Interviewer: The target is HutD family protein from Rhodobacterales, and the binder is a 64-residue minibinder. What are the two sequences?

Target: MRFDAAQIKPMPWKNGGGTTRELAVREGADGMIWRLSLAEIAQNGPFSAFSGLWRVHTIIAGKGLRLYSTDVEREAKPLIPLEFDGGLALEAQLIDGPCRAVNVICDPRYVQVKAQVHQGDFAGQAGDLVLVIDGALHLGRDHFVAAQGCELEAPAQGVAEGTVLHVQIKALKEAM
Starting binder: EDDYRRGLRNPDFKRFKRRKLREYFRVNPPRSEDDEESTAFLLKTELLQEWAEQEGITVTMDGP

Predicted complex (target, then binder):
């Protein structure tokens, strides 16, 4: 399934600190299995908590942000996926100005998710997600540019002439 | 659950979305089932905001 973030209208946050675009969703019989979204983060503030879910947060523009609570401190650095328990109650502090971030939120009972930022020769499996951060991805007969991507329906090979986010999604149980 | 998710499940919105998509695809026939699904997903947020405006309600998401 192909998506283009530039064509998706952003939804504002209740607190006014930014926006989110939902790029792709996988639903199962028991609810959401995973969501892929793109956030524009313009102000310091709380992160949403998703009890029981796993979260992968990747800064794709800007200088990053610090995530913290009384017991936890993590830094989301540009182009380095950060994985954490989605149920944590965290505050975010922008390091230097607004950020753009890709979020994968998933149910770890049904899937295991691994994200990496990649350049050059590309190979992915059915169910993987890809998003072009900068430049282009040539994937079989398909061509993607920044803000575009897809969910792979079959194994695919190609070349990133730029930077892509590759999200590997491995099923642990049958979902549906 | 935020307003966005609640809105997407609202039966009145689902009816509104079906009508709007039917009208859209009458003028813009999809090239395939995959194109139809992708287009429907692309338009869902804009349609939700249009529906909310007509109903006089505000729809937001929770923060990051």
């Amino acid at each position: 399934m192909r998506f283009d973030a530039a064509q998706i209208k952003p939804m504002p946050w209740k607190n006014g600190g930014g926006t989110t675009r939902e790029l792709a969703v996988r639903e199962g019989a028991d609810g959401m299995i995973w969501r892929l979204s793109l956030a524009e983060i313009a102000q310091n503030g709380p992160f949403s908590a998703f009890s029981g879910l796993w979260r992968v947060h990747t800064i794709i523009a800007g200088k990053g942000l610090r995530l913290y609570s009384t017991d936890v401190e993590r830094e989301a650095k540009p182009l380095i996926p950060l994985e954490f328990d989605g149920g944590l109650a965290l505050e975010a502090q922008l390091i230097d100005g607004p950020c753009r971030a890709v979020n994968v939120i998933c149910d770890p009972r049904y899937v295991q998710v691994k994200a990496q930022v990649h350049q050059g020769d590309f190979a992915g499996q059915a169910g993987d997600l890809v998003l072009v951060i900068d430049g282009a991805l040539h994937l079989g007969r398909d061509h993607f540019v920044a803000a575009q991507g897809c969910e792979l329906e079959a194994p695919a090979q190609g070349v990133a002439e730029g930077t892509v986010l590759h999200v590997q999604i491995k099923a642990l149980k049958e979902a549906m | 659950e935020d307003d966005y998710r609640r809105g997407l499940r609202n039966p009145d919105f689902k009816r509104f979305k079906r009508r709007k998509l039917r009208e859209y695809f009458r003028v813009n026939p999809p090239r395939s089932e995959d194109d139809e699904e992708s287009t429907a997903f692309l338009l869902k947020t804009e349609l939700l905001q249009e529906w909310a405006e007509q109903e006089g309600i505000t729809v937001t998401m929770d923060g990051p």

Designer: Every structure and effect discussed here is computed by a structure prediction model, and none has been confirmed by experiment.

Interviewer: Take Q49F first, in the binder's helix 3. What does it do?

Designer: It is expected to hurt badly, scoring far below the starting design, which stays the working design. Gln49 packs against the target's Lys9 and Met11, and its side chain hydrogen-bonds to the backbone of Pro10. Phe49 keeps the packing and adds Pro12, but loses that bond. A likely reason is that a bulky, rigid ring suits this spot less well than the slimmer glutamine.

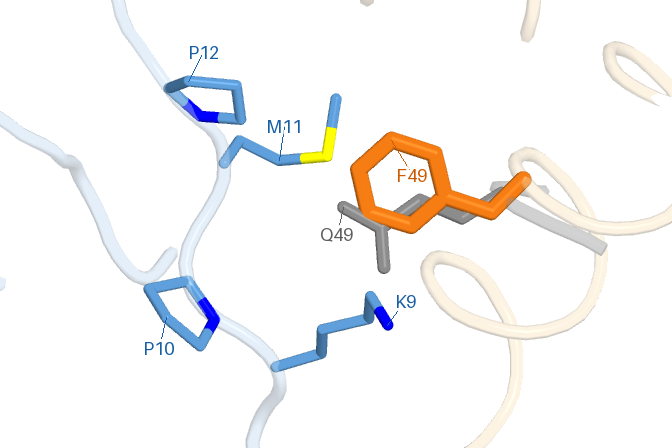
Close-up of Q49F, with the old side chain in gray, the new one in orange and the target's Lys9, Pro10, Met11 and Pro12 in blue. Here and below, any dashes link polar atoms that lie close in one sampled model; the text follows the consensus of the predictions, so the two can differ.

Interviewer: What about Y4S + Q49E, one change in helix 1 and one in helix 3?

Designer: The pair scores far below the working design, so neither mutation is kept. Tyr4 packs on the target's Met11, and Gln49 has the contacts already described. The model doesn't settle Ser4 or Glu49 into any definite contact. Serine is probably too small to replace tyrosine's packing, but the two changes come together, so the predicted loss can't be assigned to either.

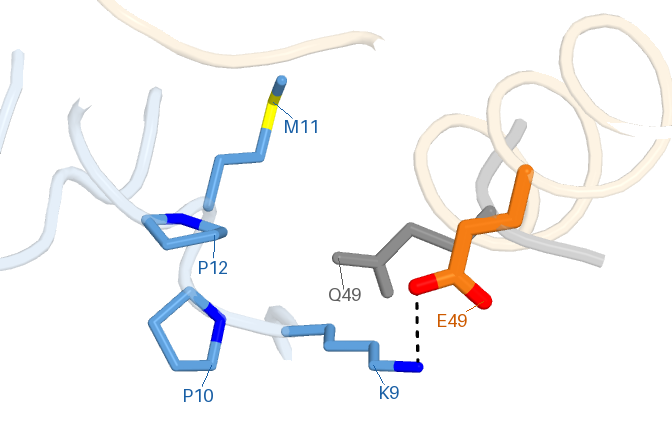
Close-up of Q49E beside the target's Lys9, Pro10, Met11 and Pro12.

Interviewer: L42H, also in helix 3?

Designer: This one scores above the working design and replaces it. Leu42 packs on the target's Gln7 and Ile8. His42 keeps both, reaches Phe3 and Asp4 as well, and its side chain hydrogen-bonds to the backbone of Asp4. Histidine can pack and hydrogen-bond at once, which probably suits this mixed patch better than a purely greasy leucine. Nearby, the binder's Arg5 also gains a salt bridge with the target's Glu27.

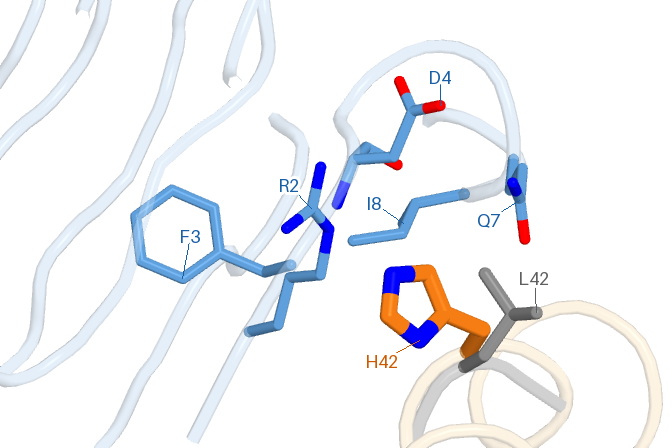
Close-up of L42H beside the target's Arg2, Phe3, Asp4, Gln7 and Ile8.

Interviewer: Now the binder's C-terminal loop: V59L + M61F.

Designer: Together they are expected to hurt badly, and the working design keeps Val59 and Met61. Val59 packs on the target's Met11, a contact Leu59 hardly makes. Phe61 holds on to Met11 and Thr20 and adds Trp13, so position 61 gains contacts on paper. Perhaps the bulkier side chains fit this stretch poorly, though the pair doesn't show which one matters more.

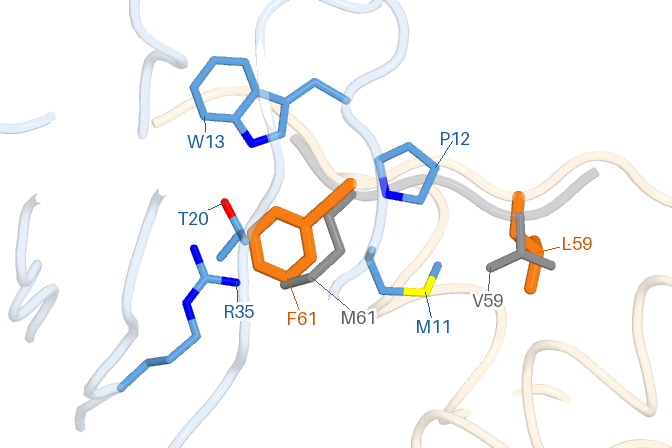
Close-up of V59L + M61F beside the target's Met11, Pro12, Trp13, Thr20 and Arg35.

Interviewer: Q49F comes up again, this time with His42 in place. Does the new background change anything?

Designer: The mutation still scores below the working design, though by a less drastic margin than before, and Gln49 stays. Phe49 again packs on the target's Lys9, Met11 and Pro12 while giving up the bond to the Pro10 backbone. Elsewhere, the binder's Arg5 loses its salt bridge with Glu27. The same inference holds: a rigid ring seems a poor match here.

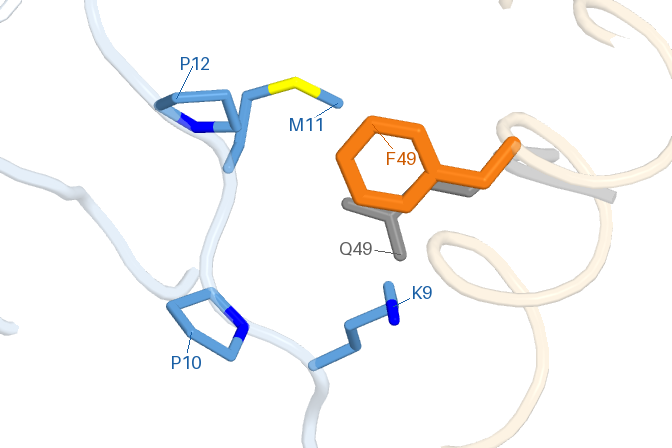
Close-up of Q49F in the His42 background, beside the target's Lys9, Pro10, Met11 and Pro12.

Interviewer: And Q49Y, a ring that carries a hydroxyl group?

Designer: It is expected to hurt too, so glutamine remains. Tyr49 packs on the target's Lys9, Met11 and Pro12, and its side chain does hydrogen-bond to the backbone of Pro10. The predicted penalty therefore can't be blamed on losing that bond. Bulk and rigidity remain the simpler explanation, since tyrosine shares both with phenylalanine.

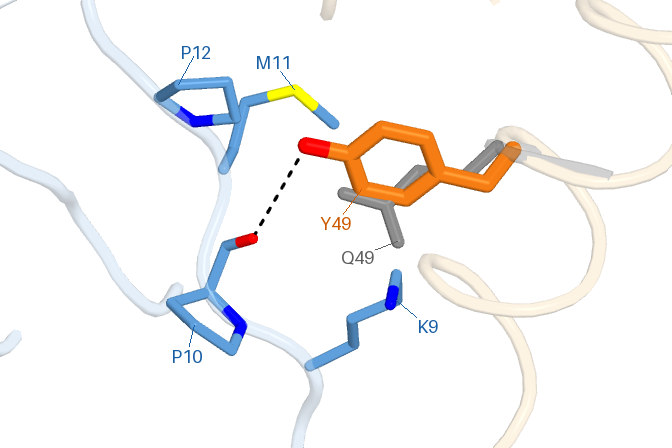
Close-up of Q49Y beside the target's Lys9, Pro10, Met11 and Pro12.

Interviewer: S38T + F41H are both in helix 3. How does that design do?

Designer: It scores above the working design, and both mutations are carried forward. Phe41 packs on the target's Met1, Glu22, Leu23 and Ala24. His41 keeps only Met1, but its side chain hydrogen-bonds to the backbone of Leu23. Ser38 gives up a side-chain bond to the Arg2 backbone, and Thr38 sits only loosely near Met1 and Arg2. The polar histidine may suit the strand's exposed backbone, but nothing separates its effect from that of Thr38.

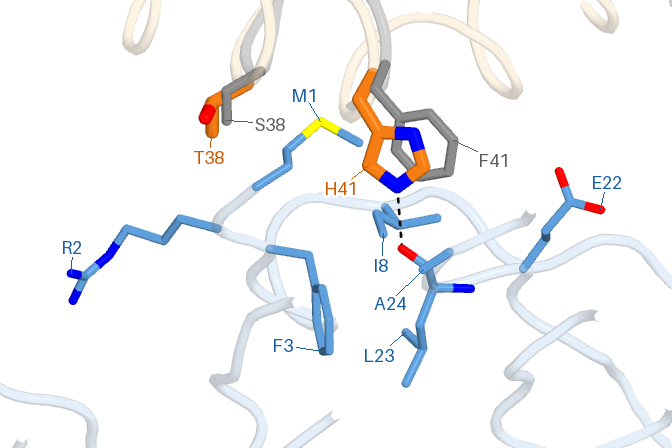
Close-up of S38T + F41H beside the target's Met1, Arg2, Phe3, Ile8, Glu22, Leu23 and Ala24.

Interviewer: R26A moves to helix 2. What happens when that charge goes?

Designer: Almost nothing: the design scores level with the working design, which is left as it is. Neither Arg26 nor Ala26 has a steady contact with the target. A side chain that stays clear of the partner has little to lose at the interface, which probably explains the flat prediction.

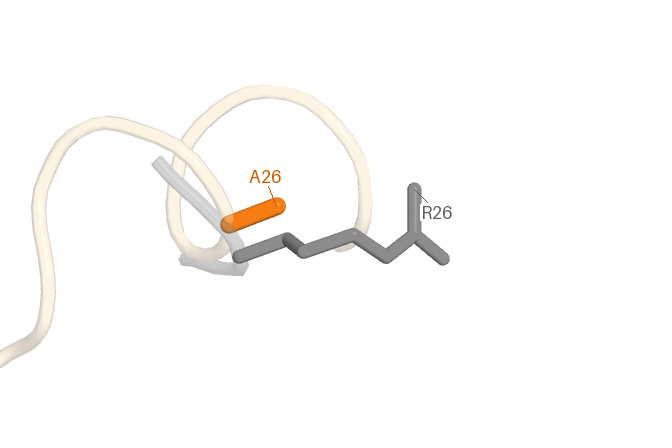
Close-up of R26A, where no target residue is close enough to be drawn.

Interviewer: D12A, in the same helix?

Designer: Again the predicted effect is about neutral, and Asp12 stays. Neither aspartate nor alanine steadily touches the target here. The binder's Thr60 does lose its packing on the target's Pro12, but that small shift comes with no clear change in score. As with Arg26, distance from the interface is the likely reason.

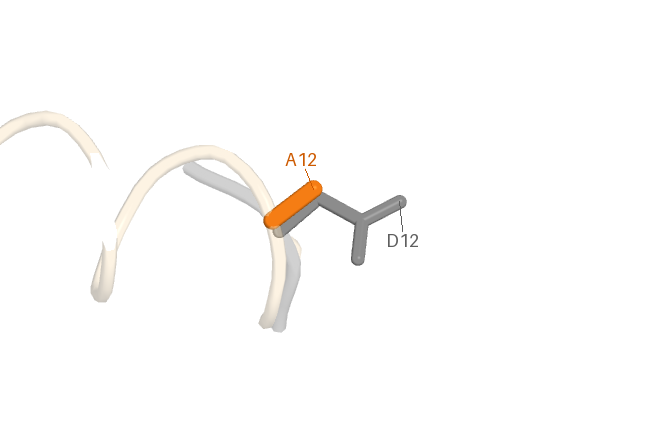
Close-up of D12A, where no target residue is close enough to be drawn.

Interviewer: H42L + Q49M puts the original leucine back at 42 and a methionine at 49. The outcome?

Designer: The pair scores far below the working design, so His42 and Gln49 stay. Leu42 still packs on the target's Gln7 and Ile8, but Phe3 and Asp4 are lost, along with side-chain hydrogen bonds to Gln7 and to the backbone of Asp4. Met49 packs on Lys9 and Met11 without the bond to Pro10. Leucine can't replace histidine's polar contacts, a plausible part of the predicted loss, though this design alone doesn't divide the blame.

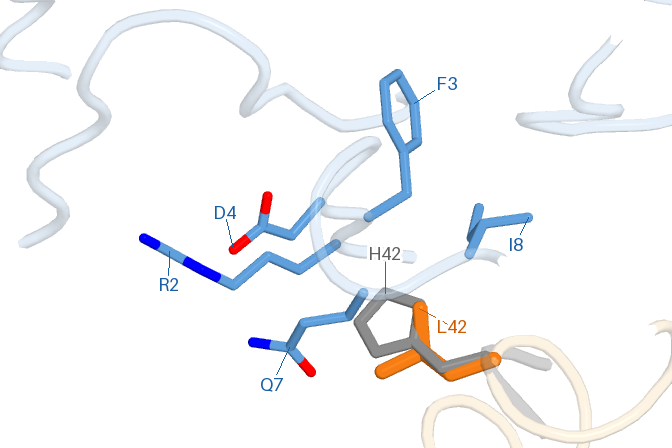
Close-up of H42L beside the target's Arg2, Phe3, Asp4, Gln7 and Ile8.

Interviewer: F16Y + E37R, in helices 2 and 3?

Designer: They score about level with the working design and are not adopted. Residue 16 has no steady target contact as either phenylalanine or tyrosine. Glu37 only brushes the target's Met1, whereas Arg37 forms a salt bridge with the target's Glu153. Opposite charges explain the new bridge, but it brings no visible gain in the prediction, and the contacts don't say why.

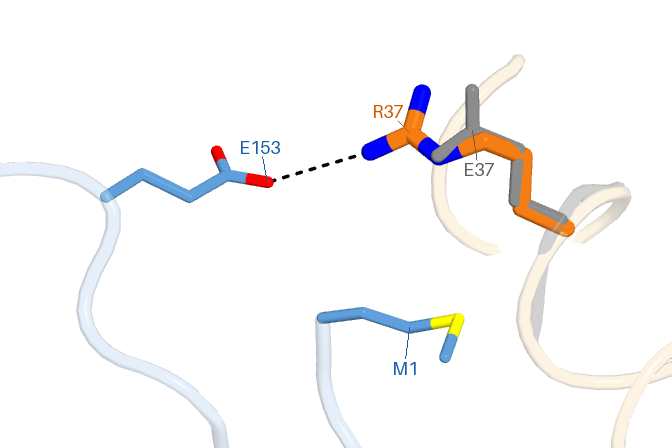
Close-up of E37R beside the target's Met1 and Glu153.

Interviewer: M61F now stands alone, without V59L. Does it fare differently?

Designer: It is still expected to hurt, and Met61 stays. Phe61 keeps the target's Met11 and Thr20, adds Arg35, and retains the backbone-to-backbone bonds with Pro12 and Lys14. More contact doesn't mean a better score here. Perhaps flexible methionine fits this surface more easily than a rigid ring. The earlier pair fell further, so V59L may add harm of its own, but the two backgrounds differ.

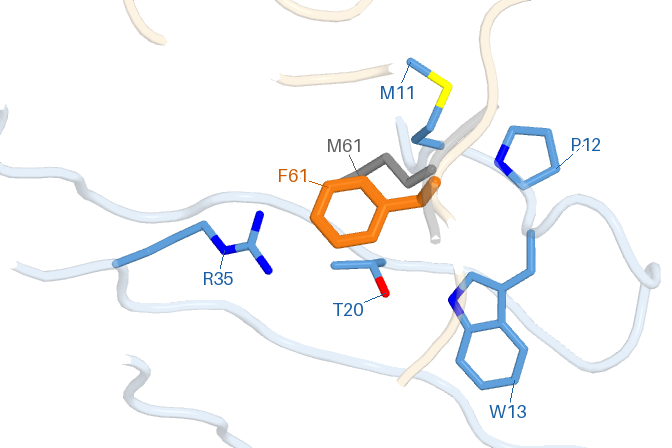
Close-up of M61F beside the target's Met11, Pro12, Trp13, Thr20 and Arg35.

Interviewer: E33R + Q49M, both in helix 3?

Designer: The pair is predicted to be about neutral, and the working design doesn't change. Residue 33 has no steady target contact before or after. Met49 packs on the target's Lys9 and Met11 but drops the bond to the Pro10 backbone. A slim, flexible methionine seems easier to accept than a ring. This also hints that H42L carries much of the heavy loss in its pairing with Q49M.

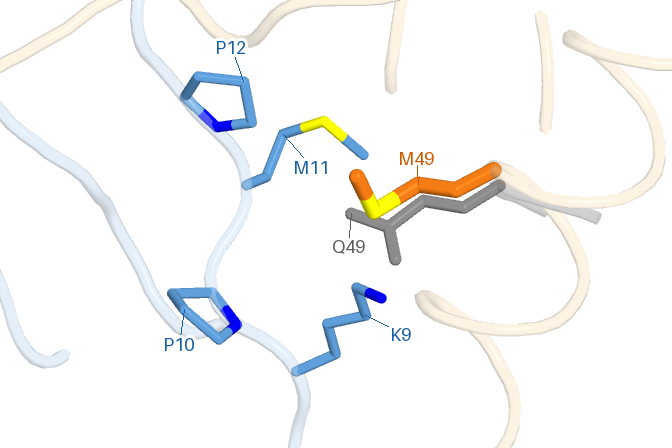
Close-up of Q49M beside the target's Lys9, Pro10, Met11 and Pro12.

Interviewer: R5D + P64F changes helix 1 and the last residue of the chain. How does it score?

Designer: Below the working design, so Arg5 and Pro64 stay. Arg5 forms salt bridges with the target's Glu22 and Glu27, while Asp5 pairs with Arg35 instead. Phe64 keeps Pro64's packing on Trp13, Ile41 and Phe47 and adds Gly45, Pro46 and Ala92, but its backbone loses the bonds with Ser48. Placing a negative charge near two glutamates may be part of the problem, though the mutations aren't separated.

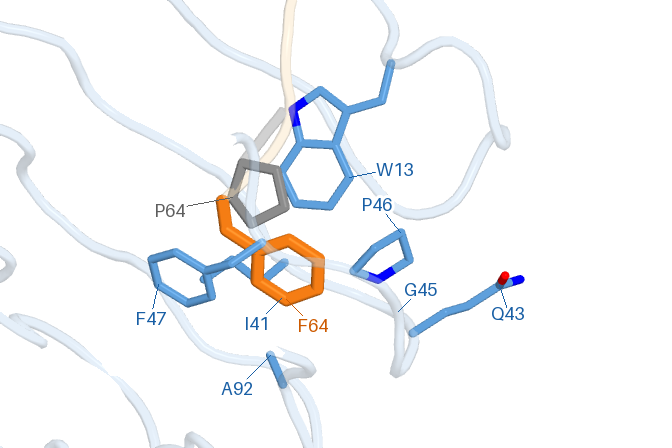
Close-up of P64F beside the target's Trp13, Ile41, Gln43, Gly45, Pro46, Phe47 and Ala92.

Interviewer: D3E + F16Y?

Designer: No clear change is predicted, and the working design stands. Neither position steadily touches the target, before or after. Asp3 and Glu3 carry the same charge, and residue 16 stays clear of the partner, so a flat result is unsurprising.

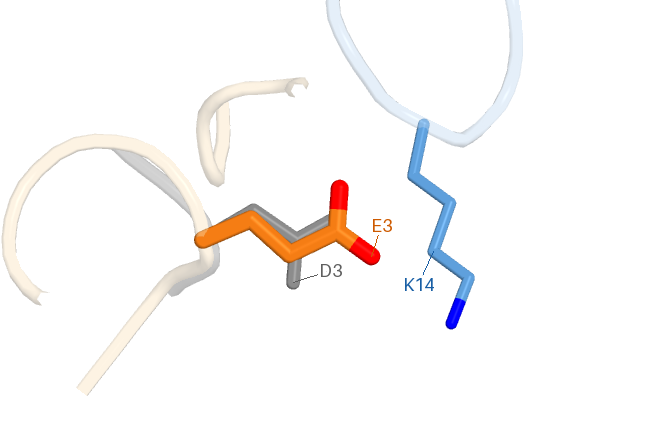
Close-up of D3E, with the target's Lys14 nearby.

Interviewer: E33R on its own reverses a charge in helix 3. Does that matter?

Designer: Apparently not: it scores about the same as the working design, which keeps Glu33. Neither glutamate nor arginine makes a steady contact with the target, the likely reason that even a full charge reversal goes unnoticed. It also supports reading Q49M as roughly neutral in the earlier pair.

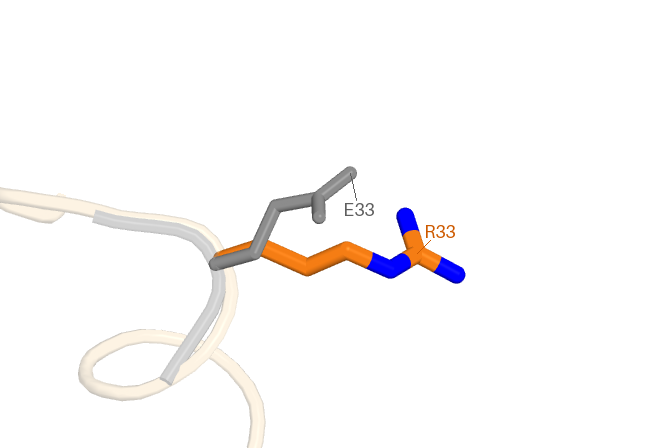
Close-up of E33R, where no target residue is close enough to be drawn.

Interviewer: E46G + P64G strips two side chains away. What is the effect?

Designer: The design scores level with the working design, and neither glycine is taken up. Glu46 packs on the target's Lys9, a contact Gly46 barely keeps. Gly64 loses the packing on Trp13, Ile41 and Phe47 and the bonds with Ser48, but its backbone still bonds to Arg55 and now to His57 and Asn103. Those new bonds might offset the lost packing, but the contacts don't settle it.

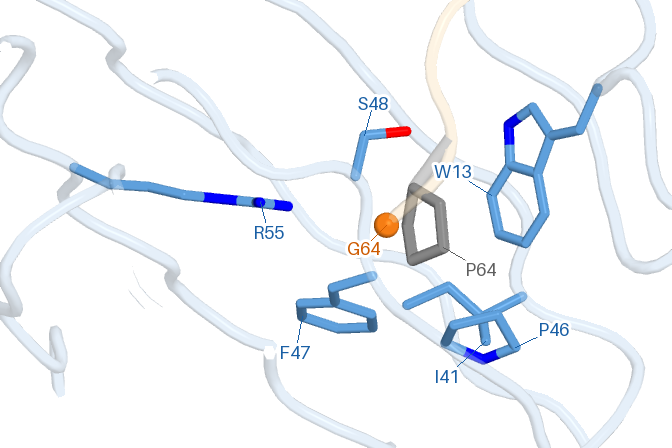
Close-up of P64G beside the target's Trp13, Ile41, Pro46, Phe47, Ser48 and Arg55.

Interviewer: And E37F + Q49H, both in helix 3?

Designer: This pair is expected to hurt, so Glu37 and Gln49 stay. Phe37 packs on the target's Met1, which Glu37 hardly meets. His49 packs on Lys9 and Met11, and its side chain keeps the bond to the Pro10 backbone. Another ring at position 49 fits the earlier pattern, but E37F could contribute as well.

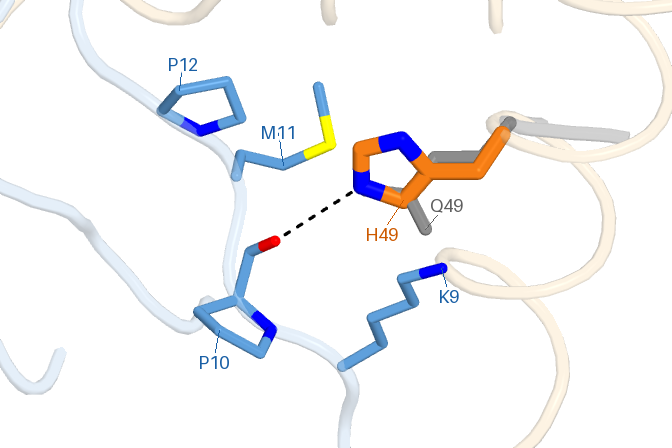
Close-up of Q49H beside the target's Lys9, Pro10, Met11 and Pro12.

Interviewer: Which design is the overall best?

Designer: The one carrying S38T + F41H + L42H, which is predicted to score far above the starting design.

Final binder: EDDYRRGLRNPDFKRFKRRKLREYFRVNPPRSEDDEETTAHHLKTELLQEWAEQEGITVTMDGP

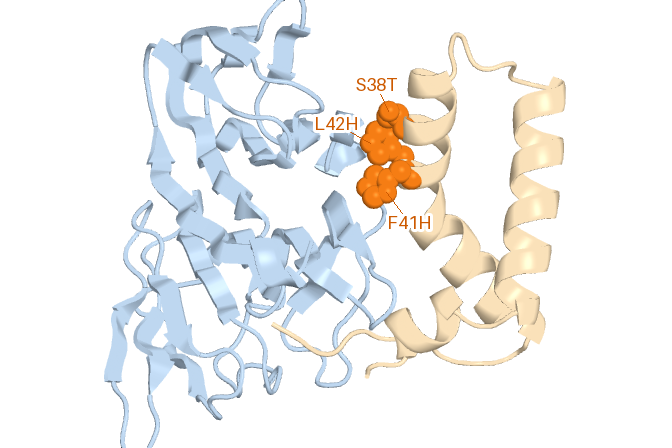
The whole final complex, with the target in pale blue, the binder in pale orange and the side chains that differ from the start as orange spheres.

Interviewer: So what does this target want from a binder?

Designer: The predictions favor polar side chains in helix 3 that can also pack. Position 42 is the clearest case: histidine meets the target's Phe3, Asp4, Gln7 and Ile8, and leucine does worse. Histidine at 41, bonding to the Leu23 backbone, looks favorable too, but only together with Thr38.

Position 49, facing Lys9 to Met11, favors a slim, flexible side chain. Glutamine serves well and methionine seems tolerated, while phenylalanine and tyrosine are best avoided. Histidine and glutamate also look doubtful, though each was paired with another change. In the loop, Met61 is preferred to phenylalanine, and Val59 is the safer choice over leucine, which appears only alongside M61F.

At position 5, a positive charge suits the target's Glu22 and Glu27. Aspartate looks risky, but its only design also changes Pro64. That last residue packs on Trp13, Ile41 and Phe47, yet glycine there, paired with E46G, costs nothing clear, so its side chain may not be essential.

Positions 12, 26 and 33 sit away from the target and tolerate change. The broader caution is that extra contacts alone don't predict a better score: the added rings at 49 and 61 touch more of the target and still fall behind.